Interviewer: The target is an Archease domain-containing protein from Phycisphaerales.

Its sequence is: MTTHVFRFRFASGVDLAEAESTLHLAILAVEGLFGEARVRMEVSYCMDAPRSALLIDGGSTVGDAVIRIFTAFLTREFGAGAFSVRRVAAATRICQRDRVSSWTAA

The starting minibinder is: SRLKEMLMRIAASARDVLLPFLIDEPKARGLGDTDETRAEIERALASALGNIYRYVDYVINNN

Predicted structure:
């Protein structure tokens, strides 16, 4: 199974809590578009706070929508220069979960 | 607070972010420019905005 995991890394001026809240808004919007059940099945994310980063599993139509809307919100709120995005290895290797990594059922 | 102000700003511009997505993502359609197609886009938009507005209202009222 090949997945598309996207790593967002934020400049030092960006409050990571604000970035995470922005992601929650993007997820809520996509839930309104596609339904909560699909989002819960198809989207997950985790925080990498020490590196001011977060990772999103965007390997589906729903996940792509979250990435696109999240990126648009970030750009308008913080500016395009405030973050970078790259595709990385599968979520299980990059998002090492301890106990608090996902807002949905894992 | 700063978080509340940010959330209100995002909510205020959310339509401008979502509308192009709703038009572009269902692109590739031989869809007619019909009242039914426009109504579906408006319903999806209202549903997404409603979720955002409820969350922002919740945060504002519980802080």
């Amino acid at each position: 199974m090949t997945t598309h995991v996207f790593r967002f890394r934020f400049a030092s001026g960006v409050d990571l809590a604000e970035a995470e809240s922005t992601l929650h808004l993007a997820i809520l919007a996509v839930e309104g578009l596609f339904g909560e059940a699909r989002v819960r099945m198809e989207v997950s994310y985790c925080m990498d706070a020490p590196r001011s980063a977060l990772l999103i599993d965007g390997g589906s139509t729903v996940g792509d929508a979250v990435i696109r809307i999240f990126t648009a919100f970030l750009t308008r709120e913080f500016g395009a220069g405030a973050f970078s995005v790259r595709r990385v290895a599968a979520a299980t290797r990059i998002c090492q979960r301890d106990r608090v990594s996902s807002w949905t059922a894992a | 607070s700063r978080l509340k102000e940010m959330l209100m700003r995002i909510a205020a511009s959310a339509r401008d972010v979502l509308l192009p997505f709703l038009i572009d993502e269902p692109k590739a359609r031989g869809l007619g420019d019909t009242d039914e197609t426009r109504a579906e886009i408006e319903r999806a938009l209202a549903s997404a905005l409603g979720n955002i507005y409820r969350y922002v209202d919740y945060v504002i009222n519980n802080n």

Designer: None of these binders has been made or tested, so every structure and outcome is a prediction.

Interviewer: What happens to the binder with R9Q, V17Q and L18M?

Designer: Predicted affinity is far lower. In the parent sequence, Arg9 forms a salt bridge with target Glu77, Val17 rests on target Ala72 and Phe73, and Leu18 on target Ala29 and Ile69. Losing a charge and putting a polar group on that hydrophobic patch could both hurt, but the variant cannot be placed reliably enough to tell.

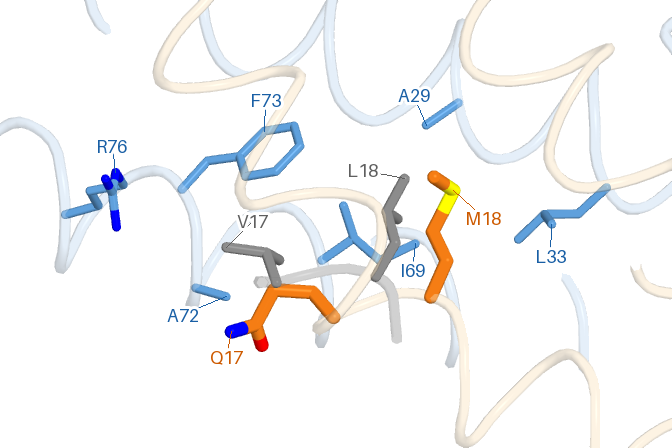
V17Q and L18M near target Ala29, Ile69, Ala72 and Phe73, with old side chains gray, new ones orange and target residues blue. Dashes in these pictures mark polar contacts in a single prediction; only those that persist from model to model count as bonds in the text.

Interviewer: What about L3A, A48E and N51T?

Designer: A large predicted loss. Ala3 hardly reaches target Glu18, and Thr51 lacks Asn51's hydrogen bond to the backbone of target Leu28. Glu48 bonds to the backbone of target Leu33, but binder Ser47 and Ile52 lose contacts. Glutamate may be too bulky where alanine fits snugly.

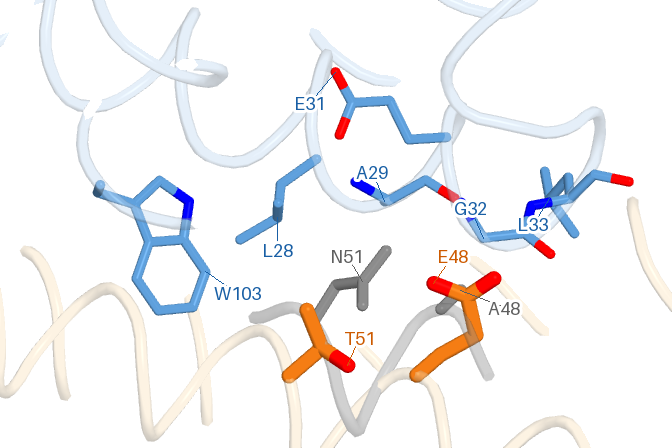
A48E and N51T beside target Leu28, Ala29, Gly32 and Leu33.

Interviewer: And M6H with E25D?

Designer: Computed binding is about unchanged. His6 keeps methionine's contacts with target Glu18 and Glu77, reaches target Phe78, and adds hydrogen bonds to the target's Thr22, Glu77 and Glu18 backbone. The shorter Asp25 loses the salt bridge to target Arg68. The effects could cancel, or both could be small.

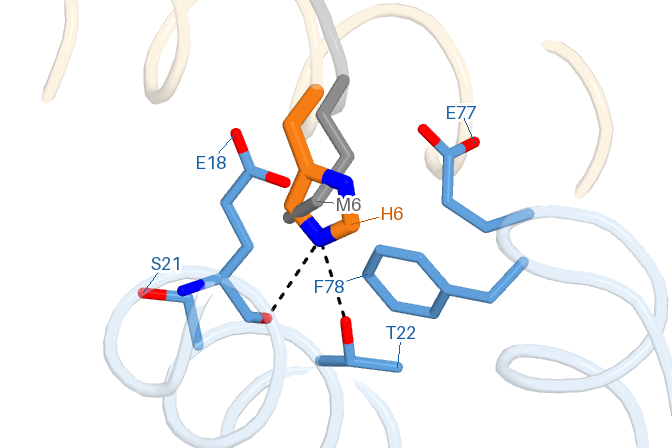
M6H among target Glu18, Thr22, Glu77 and Phe78.

Interviewer: How do R9E and I52L fare?

Designer: They are expected to hurt badly. Glu9 replaces the salt bridge with a negative charge beside target Glu77, making repulsion a likely contributor. Leu52 keeps target Ala29 and adds target Leu25, though its different branching may carry its own cost.

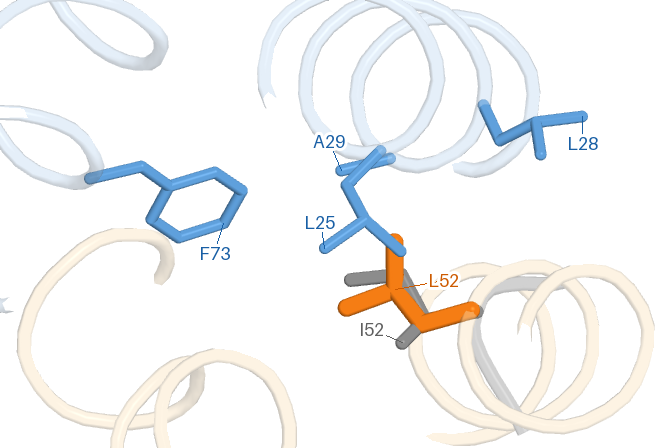
I52L near target Leu25, Ala29 and Phe73.

Interviewer: What does A44E do?

Designer: Computed binding goes up, and this becomes the parent sequence. Position 44, on the binder's second helix, only grazes target Gly32 and Leu33 with either side chain, so its contacts don't explain the gain.

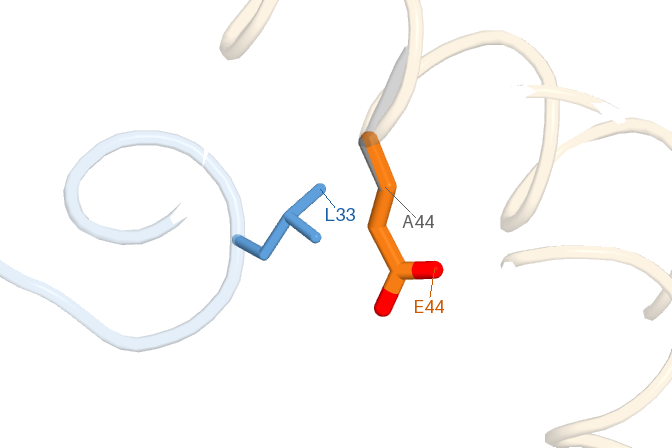
A44E beside target Leu33.

Interviewer: How about M6H with P20D?

Designer: No real change is predicted, so neither is kept. His6 again hydrogen-bonds to the target's Glu18 backbone, Thr22 and Glu77. Asp20 brushes target Arg76, which proline did not hold, while binder Asp16 loses a salt bridge to that arginine. Extra hydrogen bonds evidently don't guarantee a gain.

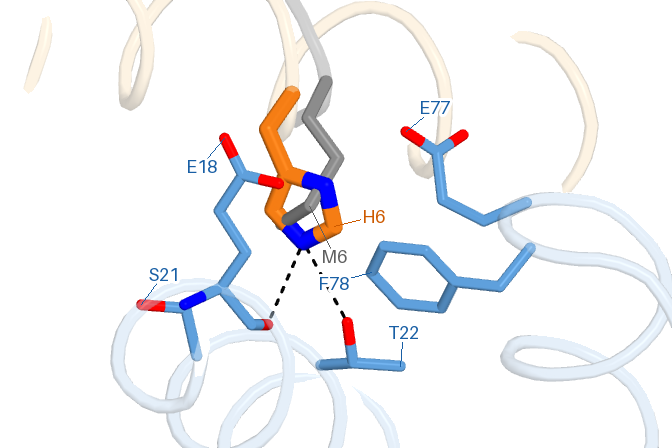
M6H with target Glu18, Ser21, Thr22 and Glu77.

Interviewer: And L3M, M6H and S13L together?

Designer: Predicted affinity is higher, and all three enter the parent sequence. Met3 extends the contact with target Glu18 to Ala17 and Ser21. His6 makes its earlier hydrogen bonds and also bonds to target Ser21. Leu13 lies against target Phe73 and Arg76, where serine only skimmed the arginine. Broader packing along the binder's first helix plausibly helps, but no change can be credited alone.

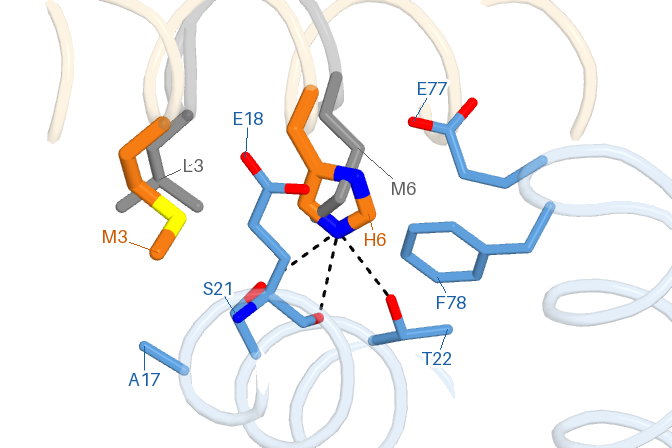
M6H and L3M near target Ala17, Glu18, Ser21 and Glu77.

Interviewer: What comes of M3L, A14V and E25Y?

Designer: Computed binding drops sharply. Leu3 and Val14 make no lasting target contact, and binder Arg2 loses its salt bridge to target Glu18. Tyr25 trades the bridge to target Arg68 for contact with target Leu33. Leucine at 3 does reach the target in the starting design, so I suspect valine is too large for alanine's place against target Phe73 and shifts the helix.

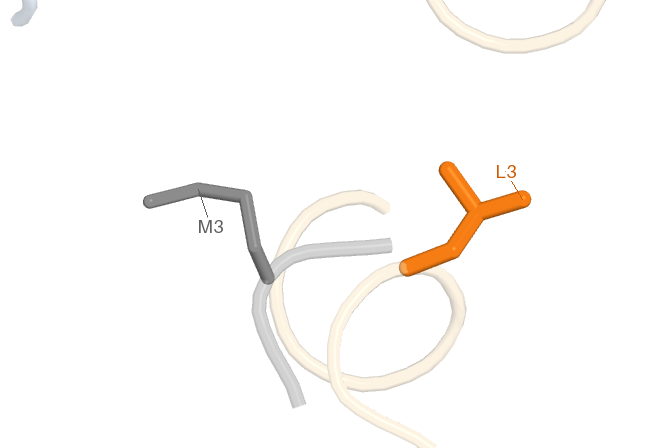
M3L, with the old binder laid onto the new pose and no target residue close enough to draw.

Interviewer: What about F21W and I52M?

Designer: The predicted loss is large. Trp21 keeps target Leu33 and Ala65 and gains Phe34, but gives up the target's Arg68 and Ile69. Met52 adds target Leu25 to isoleucine's contacts with Ala29 and Phe73. Both remain hydrophobic, so shape may be the problem: a wider ring, and a flexible chain replacing a branched one.

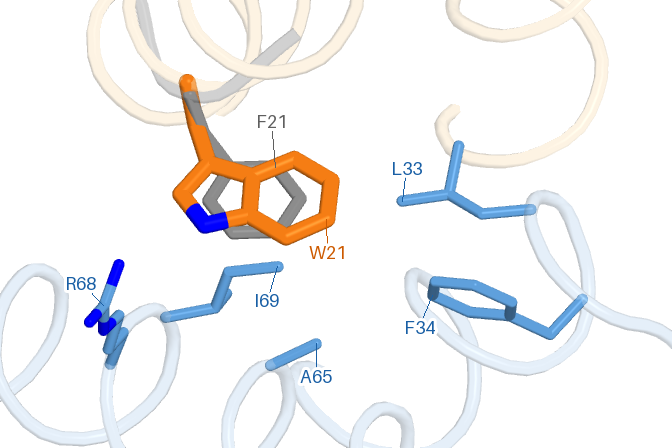
F21W among target Leu33, Phe34, Ala65, Arg68 and Ile69.

Interviewer: And R2I with L18F?

Designer: Predicted affinity is much lower. Ile2 cannot form arginine's salt bridge with target Glu18. Phe18 keeps target Ala29 and Ile69 and adds Phe73, while binder Met3 and His6 lose some contacts. The ring may crowd a leucine-sized space, though the missing charge could matter as much.

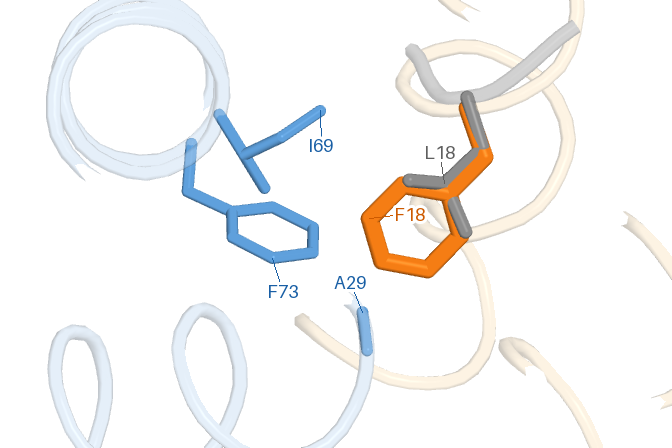
L18F against target Ala29, Ile69 and Phe73.

Interviewer: How do L22A and Y55I do?

Designer: They are expected to hurt. Ala22 nearly lets go of target Leu33. Tyr55 spans target Leu25, Leu28 and Trp103, whereas isoleucine holds only Leu28. Both cover less hydrophobic surface, which probably explains the loss.

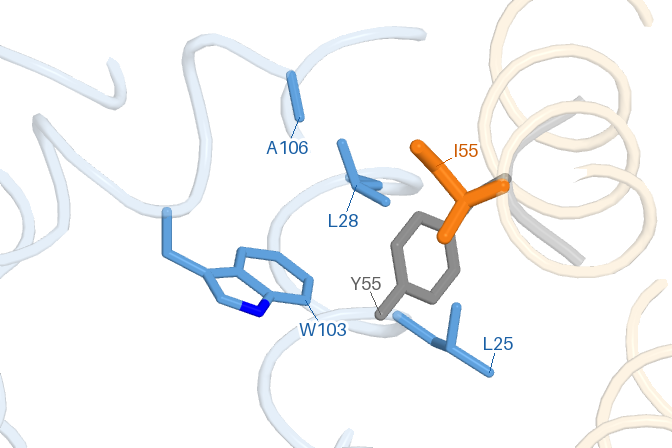
Y55I near target Leu25, Leu28 and Trp103.

Interviewer: What is the effect of D35P?

Designer: Computed binding stays level, and the change is not kept. Neither side chain has a lasting target contact. Proline often disrupts helices, but may be tolerated this near the start of the binder's second helix.

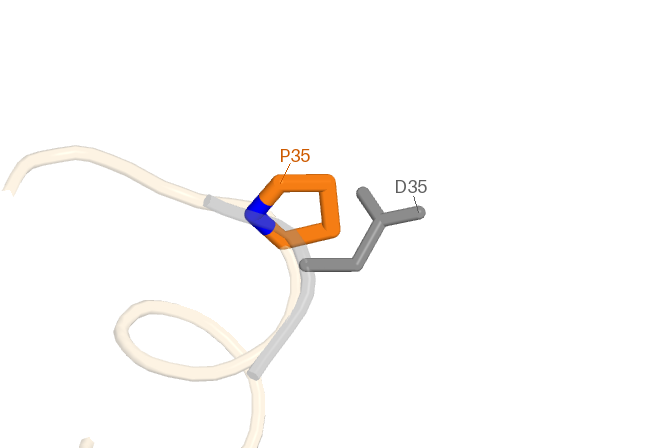
D35P, with no target residue close enough to draw.

Interviewer: And H6L, L13V and F21I?

Designer: Predicted affinity is about the same, so the parent sequence stands. Leu6 touches target Glu18 and Glu77 without histidine's hydrogen bonds. Val13 keeps target Arg76 but loses Phe73, and Ile21 keeps target Arg68 and Ile69 but loses Leu33 and Ala65. Neither those bonds nor the ring at 21 appears essential.

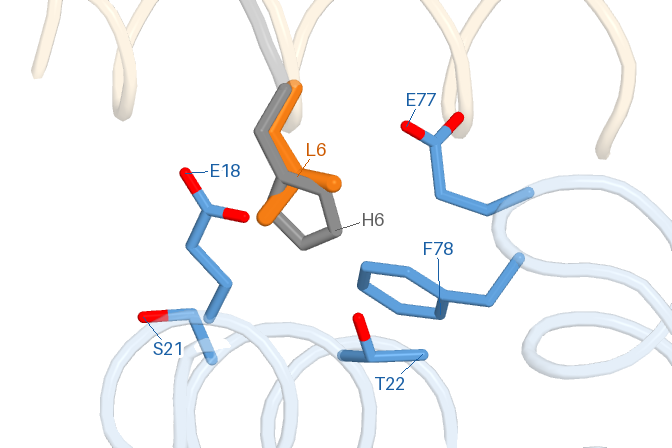
H6L near target Glu18, Ser21, Thr22 and Glu77.

Interviewer: What happens with L13I, L18Q and F21Y?

Designer: Computed binding falls steeply. The variant has no trustworthy pose, so its contacts are unknown. Ile13 is still hydrophobic, but Gln18 would bring an amide to target Ala29 and Ile69, and Tyr21 a hydroxyl near target Leu33 and Ala65. Burying polar groups without partners is a plausible cost.

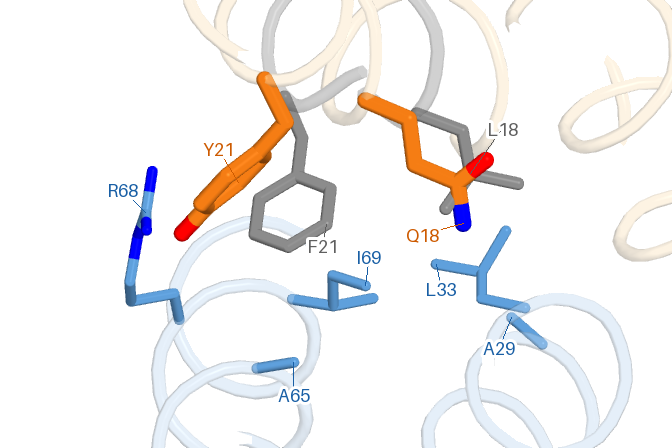
F21Y and L18Q, with the variant laid onto the earlier design's pose near target Ala29, Leu33, Ala65 and Ile69.

Interviewer: How about L22E and E25R?

Designer: They are expected to make little difference and are not kept. Glu22 largely loses target Leu33. Arg25 gives up the salt bridge to target Arg68, but touches target Phe34 and hydrogen-bonds to the Leu33 backbone. This edge of the interface seems adaptable.

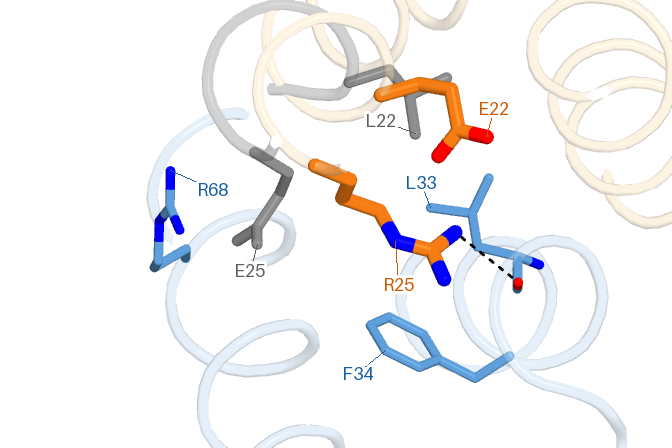
E25R and L22E near target Leu33, Phe34 and Arg68.

Interviewer: And L7F with E25R?

Designer: There is no clear predicted gain or loss, and neither is kept. Phe7 adds target Ser21 to leucine's contact with target Leu25, while binder Met3 and His6 shed contacts. Arg25 only skims target Phe34 here, again suggesting that the bridge to target Arg68 is dispensable.

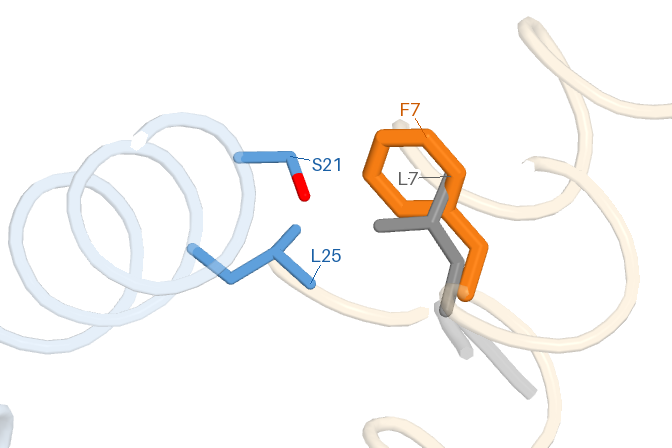
L7F beside target Ser21 and Leu25.

Interviewer: What do I23R and P26A do?

Designer: They are expected to help, and both join the parent sequence. Neither position holds the target before or after, so contacts offer no explanation. Replacing a possibly exposed isoleucine or a rigid proline might favor the binder's own fold, but that is conjecture.

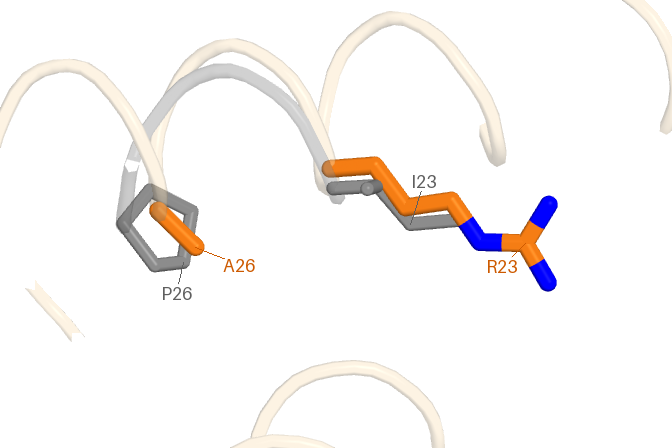
I23R and P26A, with no target residue close enough to draw.

Interviewer: And I10T with L22I?

Designer: Computed binding hardly moves, so both are left out. Thr10 keeps isoleucine's contacts with target Leu25 and Phe73 and hydrogen-bonds to target Glu77, while binder Arg9 loses its salt bridge there. Ile22 meets target Leu33 as leucine does. Threonine may suit this border between hydrophobic and charged surface.

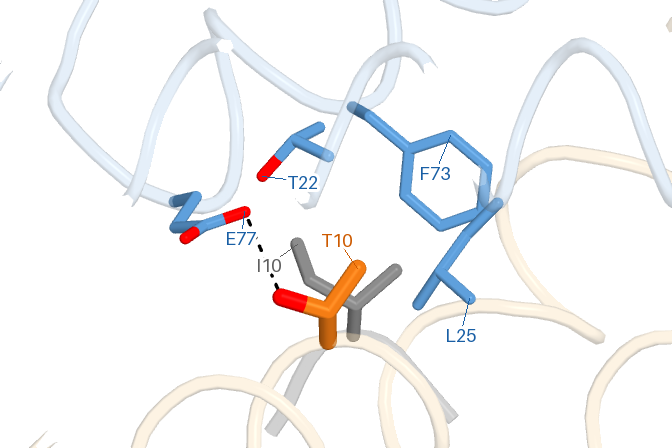
I10T among target Thr22, Leu25, Phe73 and Glu77.

Interviewer: Which design is best overall?

Designer: The one carrying L3M, M6H, S13L, I23R, P26A and A44E. Its predicted affinity is far higher than the starting design's, and its interface is modelled with confidence.

Its sequence is: SRMKEHLMRIAALARDVLLPFLRDEAKARGLGDTDETRAEIERELASALGNIYRYVDYVINNN

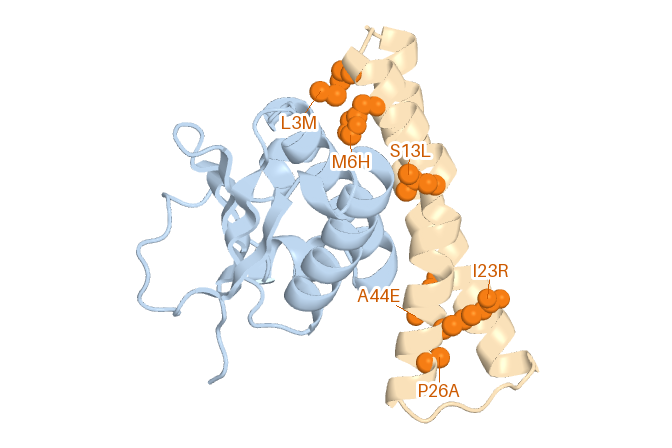
The whole final complex, with the target pale blue, the binder pale orange and side chains that differ from the start as orange spheres.

Interviewer: What does this target want from a binder?

Designer: The predictions favor well-fitted hydrophobic side chains over the target's Leu25, Leu28, Ala29, Leu33, Ile69 and Phe73. On the binder, that means Leu18 and Ile52 at the center, phenylalanine or isoleucine at 21, valine at 17, a broad ring at 55, and small alanines at 14 and 48, with Asn51 bonding to the target's backbone. They also favor Arg2 and Arg9 facing target Glu18 and Glu77, although the bridge from Arg9 can lapse without a predicted loss.

Met3, His6 and Leu13 bring a predicted gain as a group, as do Arg23 and Ala26 away from the interface, and Glu44 does so alone at its margin. Binder positions 6, 7, 10, 13, 22 and 25 accept some variety.

Most changes come in groups, so the warnings are inferences. The predictions disfavor a negative charge facing target Glu77, polar groups at binder positions 17 and 18, extra bulk at 14, 18, 21 or 48, and reshaping Ile52, even when the new side chain touches more of the target.